Researcher: The target is a bacterial protein tyrosine phosphatase, or possibly one domain of it. The site is mostly loops, with a short stretch of helix, and the binder is a 70-residue helical minibinder.

Target sequence: MTTRLLFVCLGNICRSPSAENIMNYLLEQRDLQQQVSCDSAGTSSYHIGSPPDSRMSSAAKKRGIKLVGRAREFTVNDFDQFDLILAMDDSNYRNILSLDSSGQYGHKVKRMCEFCREHPDREVPDPYYGGADGFDYVIDLLMDACDGLLQEIEV

Starting binder: SALSVVEEAMERLERYERRVFRRLKAVKASRKDSKAGREEERELERELNEAWKMYNALFDLSEYLREQQQ

The predicted pose of the binder on its target:
Amino acid sequence: MTTRLLFVCLGNICRSPSAENIMNYLLEQRDLQQQVSCDSAGTSSYHIGSPPDSRMSSAAKKRGIKLVGRAREFTVNDFDQFDLILAMDDSNYRNILSLDSSGQYGHKVKRMCEFCREHPDREVPDPYYGGADGFDYVIDLLMDACDGLLQEIEV
Amino acid sequence: SALSVVEEAMERLERYERRVFRRLKAVKASRKDSKAGREEERELERELNEAWKMYNALFDLSEYLREQQQ
Repeated sequence: MTTRLLFVCLGNICRSPSAENIMNYLLEQRDLQQQVSCDSAGTSSYHIGSPPDSRMSSAAKKRGIKLVGRAREFTVNDFDQFDLILAMDDSNYRNILSLDSSGQYGHKVKRMCEFCREHPDREVPDPYYGGADGFDYVIDLLMDACDGLLQEIEV
Repeated sequence: SALSVVEEAMERLERYERRVFRRLKAVKASRKDSKAGREEERELERELNEAWKMYNALFDLSEYLREQQQ
């Protein structure tokens, strides 16, 4: 029985692929790959097929984490393929739920910052449009949130 | 040096990205729900994506060049 996580942001090049690769890093460190799996997707098609952002990858590398994957779009099929869907910000959250025409999947969709233990943020900031320090901050925020999320699903 | 040339290009491209992003933010804030407004948004987003692709290529090259100077 494997808990299936999906991380969702706008472009699937910064925040959500970082969360996915951070979670995979934590799962490997704790030998939990059989209990939890994860993926990421974006609410837009702007970057489909693109690798993670190089600046974000550089920030993750400083923490020993390699970002891999290719951007893909979130689709209605993801509601059935995943047990928990983590929205990086409120716009992502609303866009995900807009695809749930029947209203039956709302219980699966949570905000990523609900799982932060050491950061006051209510949303994961989009570093793509921010300053250079934003990439390091978002990696640290997502490490906190991923750890908190893993603790919640392990209880 | 090749590294300094690449870094100068990255700085210029980042400034361009910020100008386009500021324009996109302003267009979105106006909330003009018109065909012309939606078309301008799409064009600015495309410009950002193309600039992003170029920046990432230059960034990767700059990292390679730094490693060669170790």

Modeller: All structures and outcomes here come from computation, not from experiment. The target offers L10, I13, Y46, H47, S50 to D53, Y128 and Y129 on loops, and S54, R55 and S58 on the helix. Substitutions are always in the binder, and their contact partners belong to the target. Each design is built on, and compared with, the best design so far.

Researcher: On the binder's second helix, Y55 rests against target R55, N56 hydrogen-bonds to S54, and F59 covers S54, R55 and S58. Does Y55->F/N56->S/F59->M loosen the binder's hold?

Modeller: Yes, the predicted hold is greatly reduced, and no reliable pose emerges. Serine may be too short for asparagine's bonds, and methionine lacks a flat ring, but their effects can't be separated.

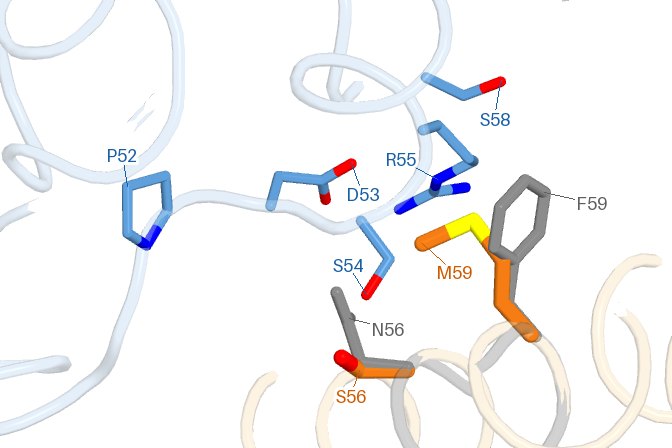
N56->S/F59->M overlaid on the earlier pose near target P52, D53, S54, R55 and S58, with old side chains gray, new ones orange and target residues blue. In every panel, a dashed line is a polar contact in that particular model; some don't hold up in repeat predictions, and the text doesn't count them.

Researcher: Binder L48 touches target Y129, Y55 touches R55, and D60 hydrogen-bonds to S54. True or false: L48->Y/Y55->Q/D60->G changes binding very little.

Modeller: False; predicted binding deteriorates, and the binder's placement is uncertain. Extra bulk at 48 or the loss of D60's hydrogen bond could be responsible.

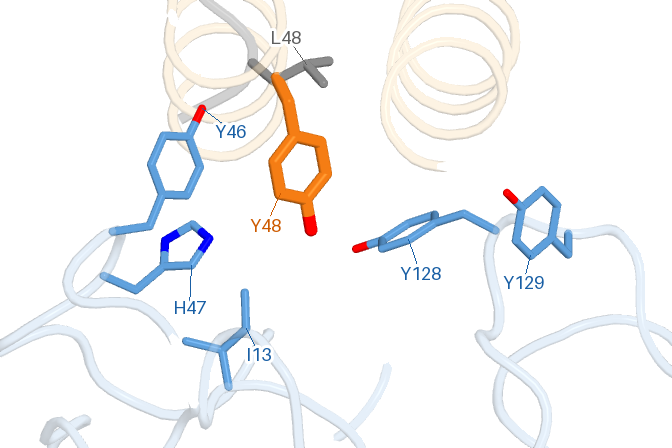
L48->Y beside target I13, Y46, H47, Y128 and Y129.

Researcher: Binder R18 has no steady contact, while W52 sits among target I13, H47, S50, D53 and Y128, hydrogen-bonding to D53. Would R18->L/W52->L be a step backward?

Modeller: Yes, modelled binding worsens sharply, with no dependable pose. Leucine probably fills that pocket less well than an aromatic ring.

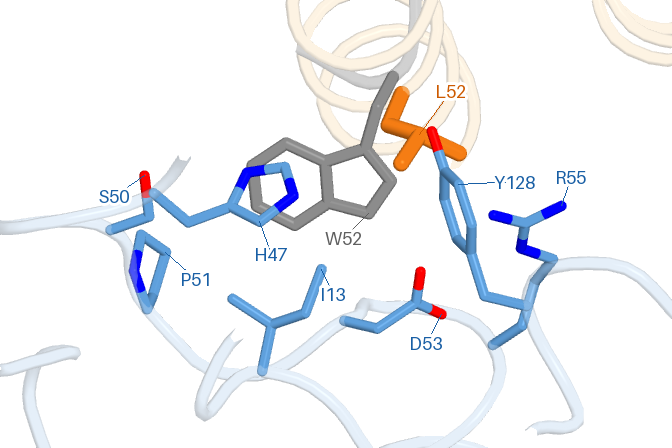
W52->L on the earlier pose, among target I13, H47, S50, D53 and Y128.

Researcher: F21, on the binder's first helix, meets target Y129, and F59 lies on the target helix. Should F21->W/F59->N go into affinity maturation?

Modeller: No; it is predicted to undermine binding. The new contacts are uncertain, but tryptophan may crowd its neighbours, and asparagine gives up a broad nonpolar face.

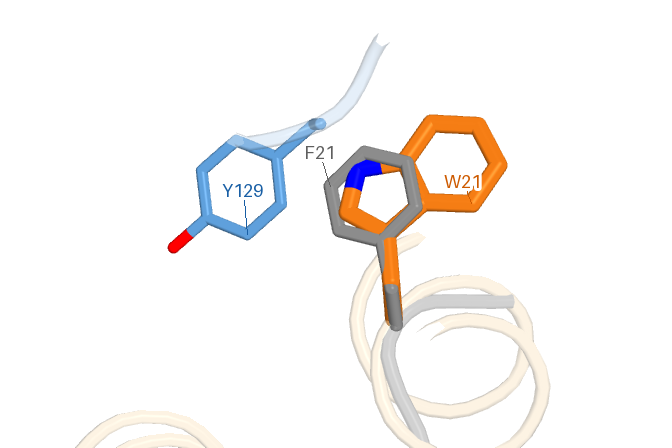
F21->W on the earlier pose, beside target Y129.

Researcher: Binder E14 has no stable partner, and W52 occupies the pocket by target H47 and D53. What happens to binding with E14->I/W52->F?

Modeller: Predicted binding increases, making this the best design so far. I14 lies against target Y128 and Y129, while F52 keeps the pocket contacts without the D53 hydrogen bond. Binder E17 gains hydrogen bonds to both tyrosines, and N49 stops packing against H47. Nonpolar cover for the tyrosines may help, though neither substitution is tested alone.

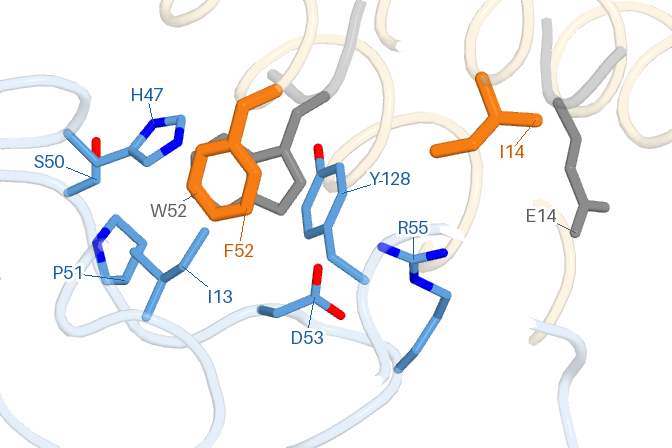
E14->I/W52->F with target I13, H47, S50, D53 and Y128.

Researcher: Binder L24 now touches target Y46, and D60 bonds to S54. Does L24->M/D60->S weaken the hold?

Modeller: Yes, the computed hold is much weaker, and the pose is unresolved. Serine may not reach S54, and flexible methionine may sit less snugly on Y46.

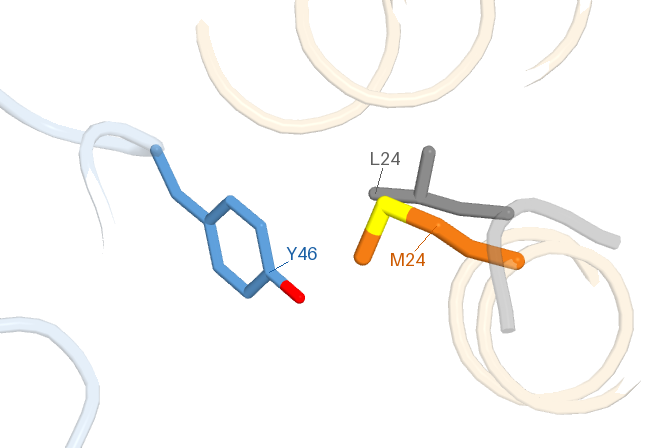
L24->M beside target Y46.

Researcher: Binder E17 hydrogen-bonds to target Y128 and Y129, and N56 to the side chain and backbone of S54. True or false: E17->L/N56->K makes little difference.

Modeller: False; predicted binding deteriorates badly, leaving no trustworthy pose. Leucine's side chain cannot hydrogen-bond, and lysine cannot both donate and accept as asparagine does, which may explain it.

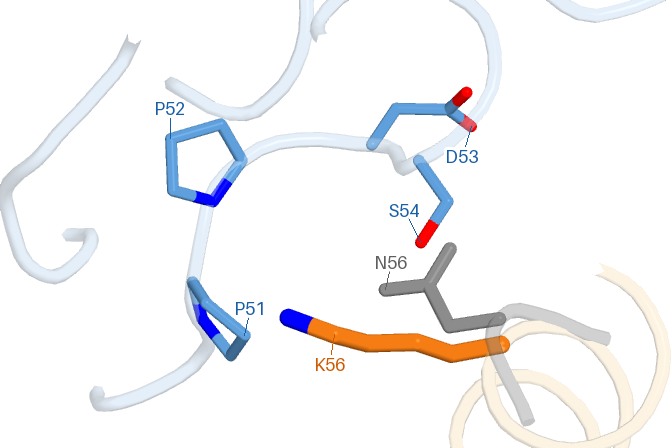
N56->K on the earlier pose, near target P51, P52, D53 and S54.

Researcher: With binder E17 against target Y128 and F59 against the target helix, would E17->R/F59->Y be a step backward?

Modeller: Yes, a large one in the prediction. Reversing the charge at 17 or adding a hydroxyl at 59 could disturb the fit, but there is no clear pose to tell.

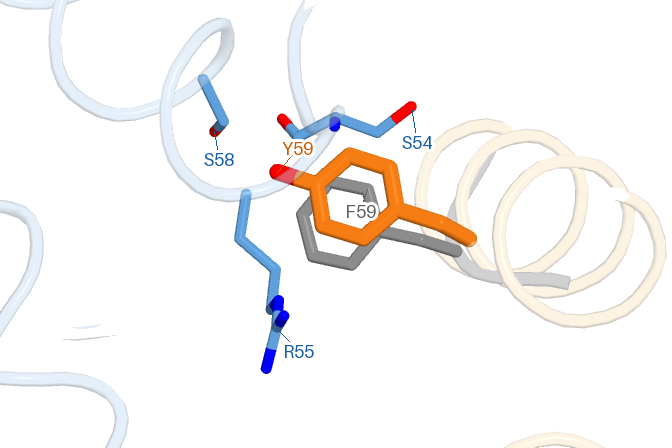
F59->Y on the earlier pose, near target S54, R55 and S58.

Researcher: Binder E45 touches target Y46, L48 touches Y46 and H47, and N56 bonds to S54. Does E45->I/L48->N/N56->K belong in affinity maturation?

Modeller: No; it is expected to undermine binding severely, and the binder cannot be placed with confidence. Asparagine may cover the target's rings poorly, and lysine at 56 is again suspect.

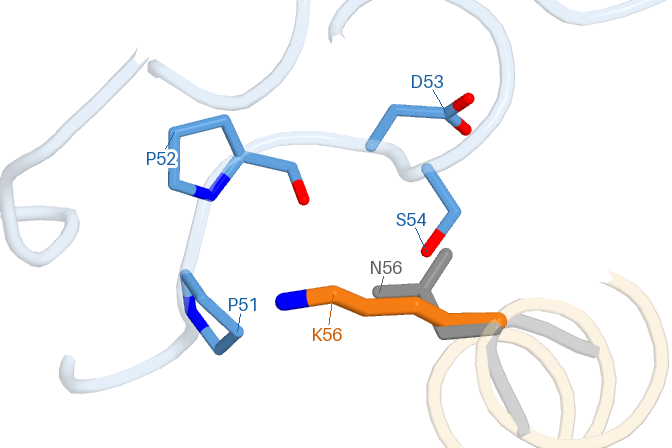
N56->K overlaid on the earlier pose beside target P51 to S54.

Researcher: Binder R18 now lies on target Y129 and bonds to its backbone, K35 has no steady contact, and N49 bonds to H47 and S50. What happens with R18->Y/K35->A/N49->S?

Modeller: Modelled binding increases, and all three carry forward. Y18 rests on Y129, and S49 hydrogen-bonds to the Y46 backbone. Binder E17 trades its bond to Y129 for packing, while F21 and K28 lose touch with Y46. Ring against ring at 18 and a compact polar group at 49 are both plausible contributors.

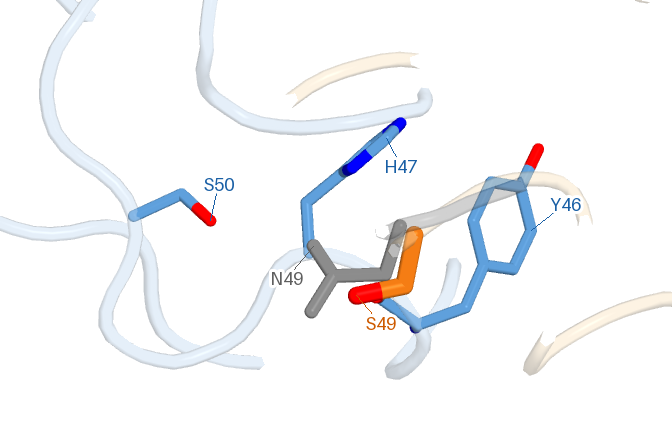
N49->S near target Y46, H47 and S50.

Researcher: Binder E45 leans on target Y46, while N56 and D60 both bond to S54. True or false: E45->D/N56->Y/D60->N hardly alters binding.

Modeller: False; computed binding falls steeply, without a settled pose. A bulky ring at 56 may disrupt the close polar fit around S54, though the other substitutions could contribute.

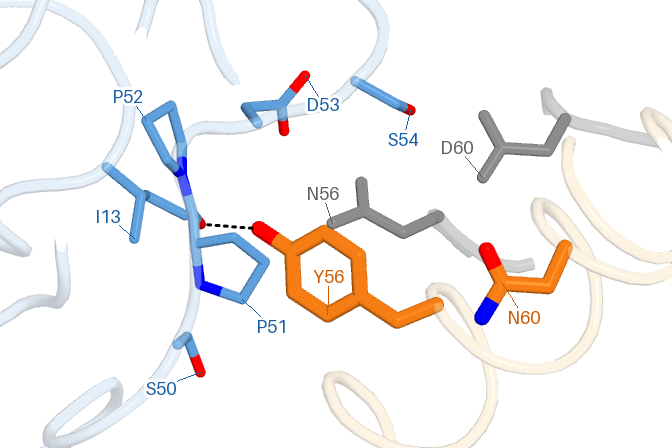
N56->Y/D60->N near target I13 and S50 to S54.

Researcher: Binder E17 contacts target Y128 and Y129, E45 contacts Y46, and F52 fills the pocket. Would E17->I/E45->V/F52->Y set the binder back?

Modeller: Yes, predicted binding is far worse, and its geometry is unclear. Isoleucine cannot keep the side-chain bond to Y128, and the pocket may not accommodate a hydroxyl.

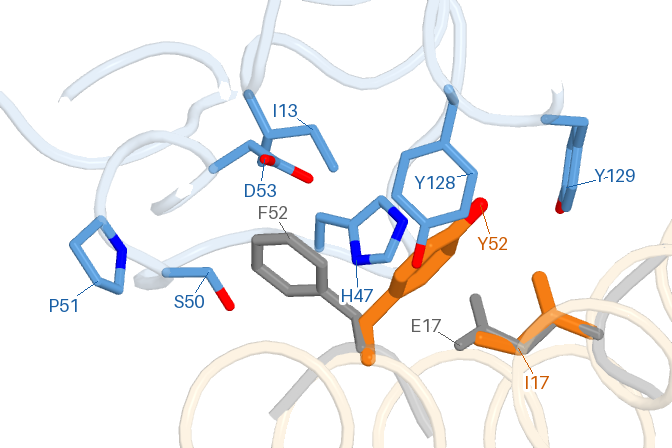
E17->I/F52->Y on the earlier pose, with target I13, H47, D53, Y128 and Y129.

Researcher: K32, in the binder's loop, has no regular partner, and Y55 rests on target R55. Should K32->D/Y55->G go into affinity maturation?

Modeller: Yes; it is predicted to boost binding and becomes the best design so far. Neither new residue makes a steady contact, but binder N56 gains a bond to the target's P52 backbone and packs against D53, while E17 loses its packing on Y129. Removing the ring may let the helix settle closer, though a contribution from D32 can't be excluded.

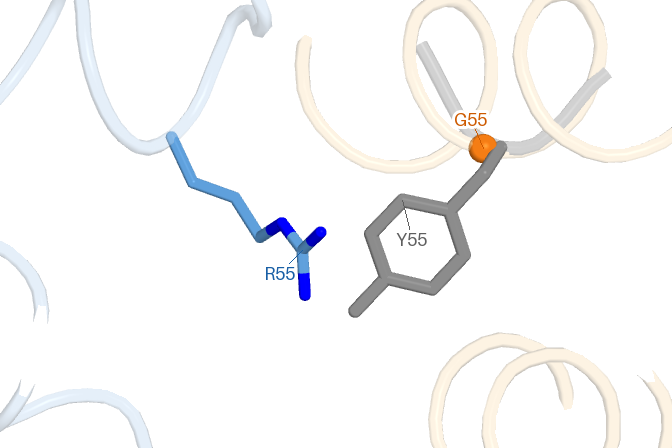
Y55->G beside target R55.

Researcher: Binder E17 bonds to target Y128, and E45 and L48 both touch Y46. What does E17->Y/E45->D/L48->I do to binding?

Modeller: Predicted binding decreases greatly, with no reliable pose. The Y128 bond may be lost, and shorter or differently branched side chains may fit Y46 poorly.

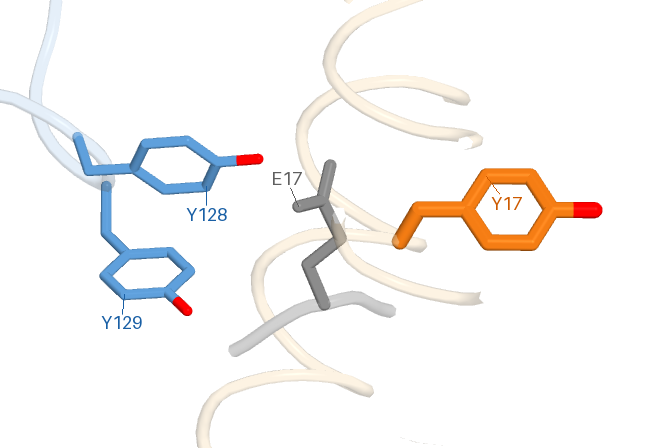
E17->Y on the earlier pose, beside target Y128 and Y129.

Researcher: Binder F52 sits in the pocket, and F59 spans target S54, R55 and S58. Does F52->Y/F59->I reduce the hold?

Modeller: Yes, the modelled hold is greatly reduced, and the contacts are uncertain. Burying a hydroxyl may be costly, and isoleucine may cover less of the target helix.

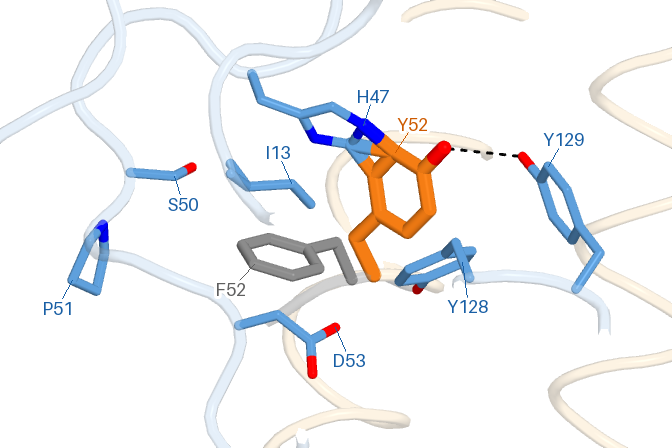
F52->Y among target I13, H47, S50, D53 and Y128.

Researcher: Binder R12 and S30, on the first helix, and R31, in the loop, lack steady contacts. True or false: R12->E/S30->A/R31->G changes binding very little.

Modeller: True, as predicted binding is about the same. The new residues don't engage the target either, which probably explains it. They are not carried forward.

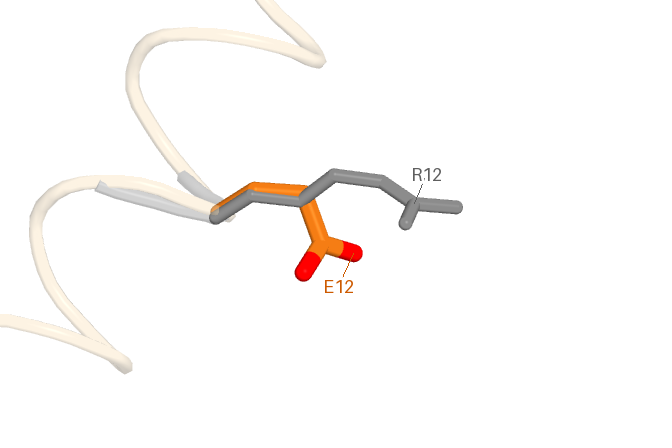
R12->E, with no target residue near enough to draw.

Researcher: Binder F59 covers the target helix, where D60 bonds to S54. Would F59->Y/D60->A be a step backward?

Modeller: Yes, computed binding worsens. Y59 keeps the packing and adds a hydrogen bond to S58, but A60 makes no lasting contact, and binder N56 loses P52 and D53. Those losses seem to outweigh the new bond.

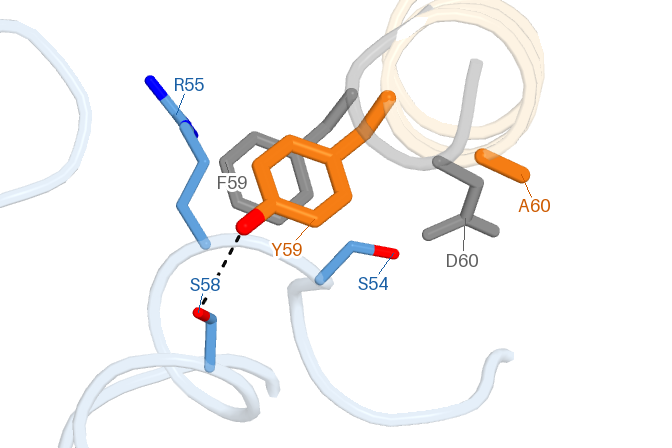
F59->Y/D60->A near target S54, R55 and S58.

Researcher: Binder E45 touches target Y46, and F52 touches I13, H47, S50, D53 and Y128. Should E45->D/F52->L go into affinity maturation?

Modeller: No; it is predicted to undermine binding heavily, and no convincing pose appears. Leucine may again underfill the pocket, though shortening E45 could also matter.

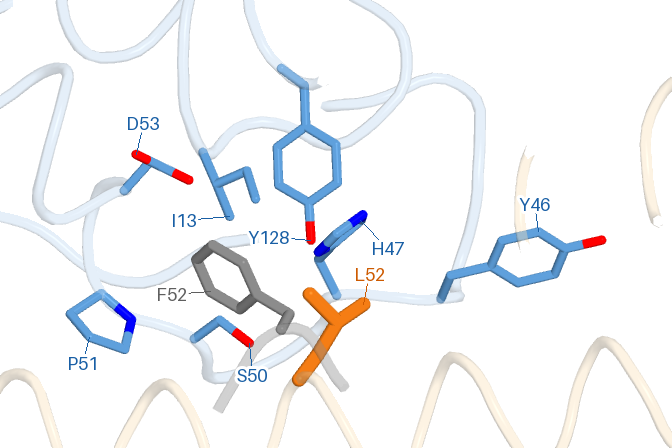
F52->L among target I13, Y46, H47, D53 and Y128.

Researcher: Which design is best overall?

Modeller: The one carrying E14->I/R18->Y/K32->D/K35->A/N49->S/W52->F/Y55->G. Its predicted binding is far better than the starting binder's, and its interface is modelled with confidence.

Its sequence: SALSVVEEAMERLIRYEYRVFRRLKAVKASRDDSAAGREEERELERELSEAFKMGNALFDLSEYLREQQQ

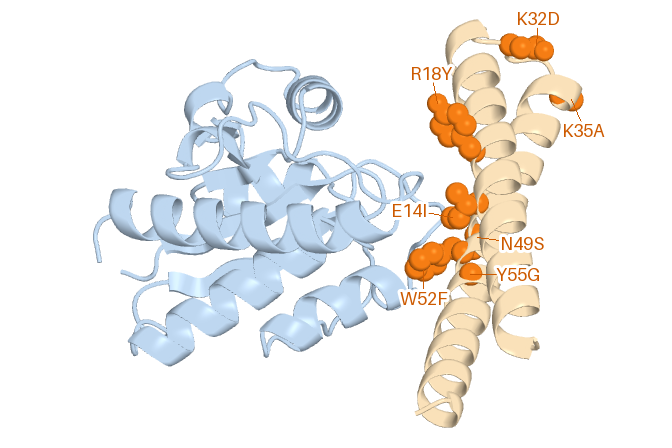
The final complex, with the target pale blue, the binder pale orange and side chains that differ from the start as orange spheres.

Researcher: What does this target want from a binder?

Modeller: On the binder's second helix, the predictions favor phenylalanine at 52 for the pocket and at 59 for the target helix, with N56 and D60 hydrogen-bonding around target S54. Target Y46 takes packing from L24, E45 and L48, and a backbone bond from the small, polar S49. On the first helix, nonpolar and aromatic I14, Y18 and F21 cover target Y129, with F21 also reaching L10, while E17 bonds to Y128. Binder position 55 needs no side chain.

The predictions disfavor leucine or tyrosine at 52, and designs that replace E17, E45, L48, N56, F59 or D60. Since every substitution comes with others, these preferences for single positions remain inferences.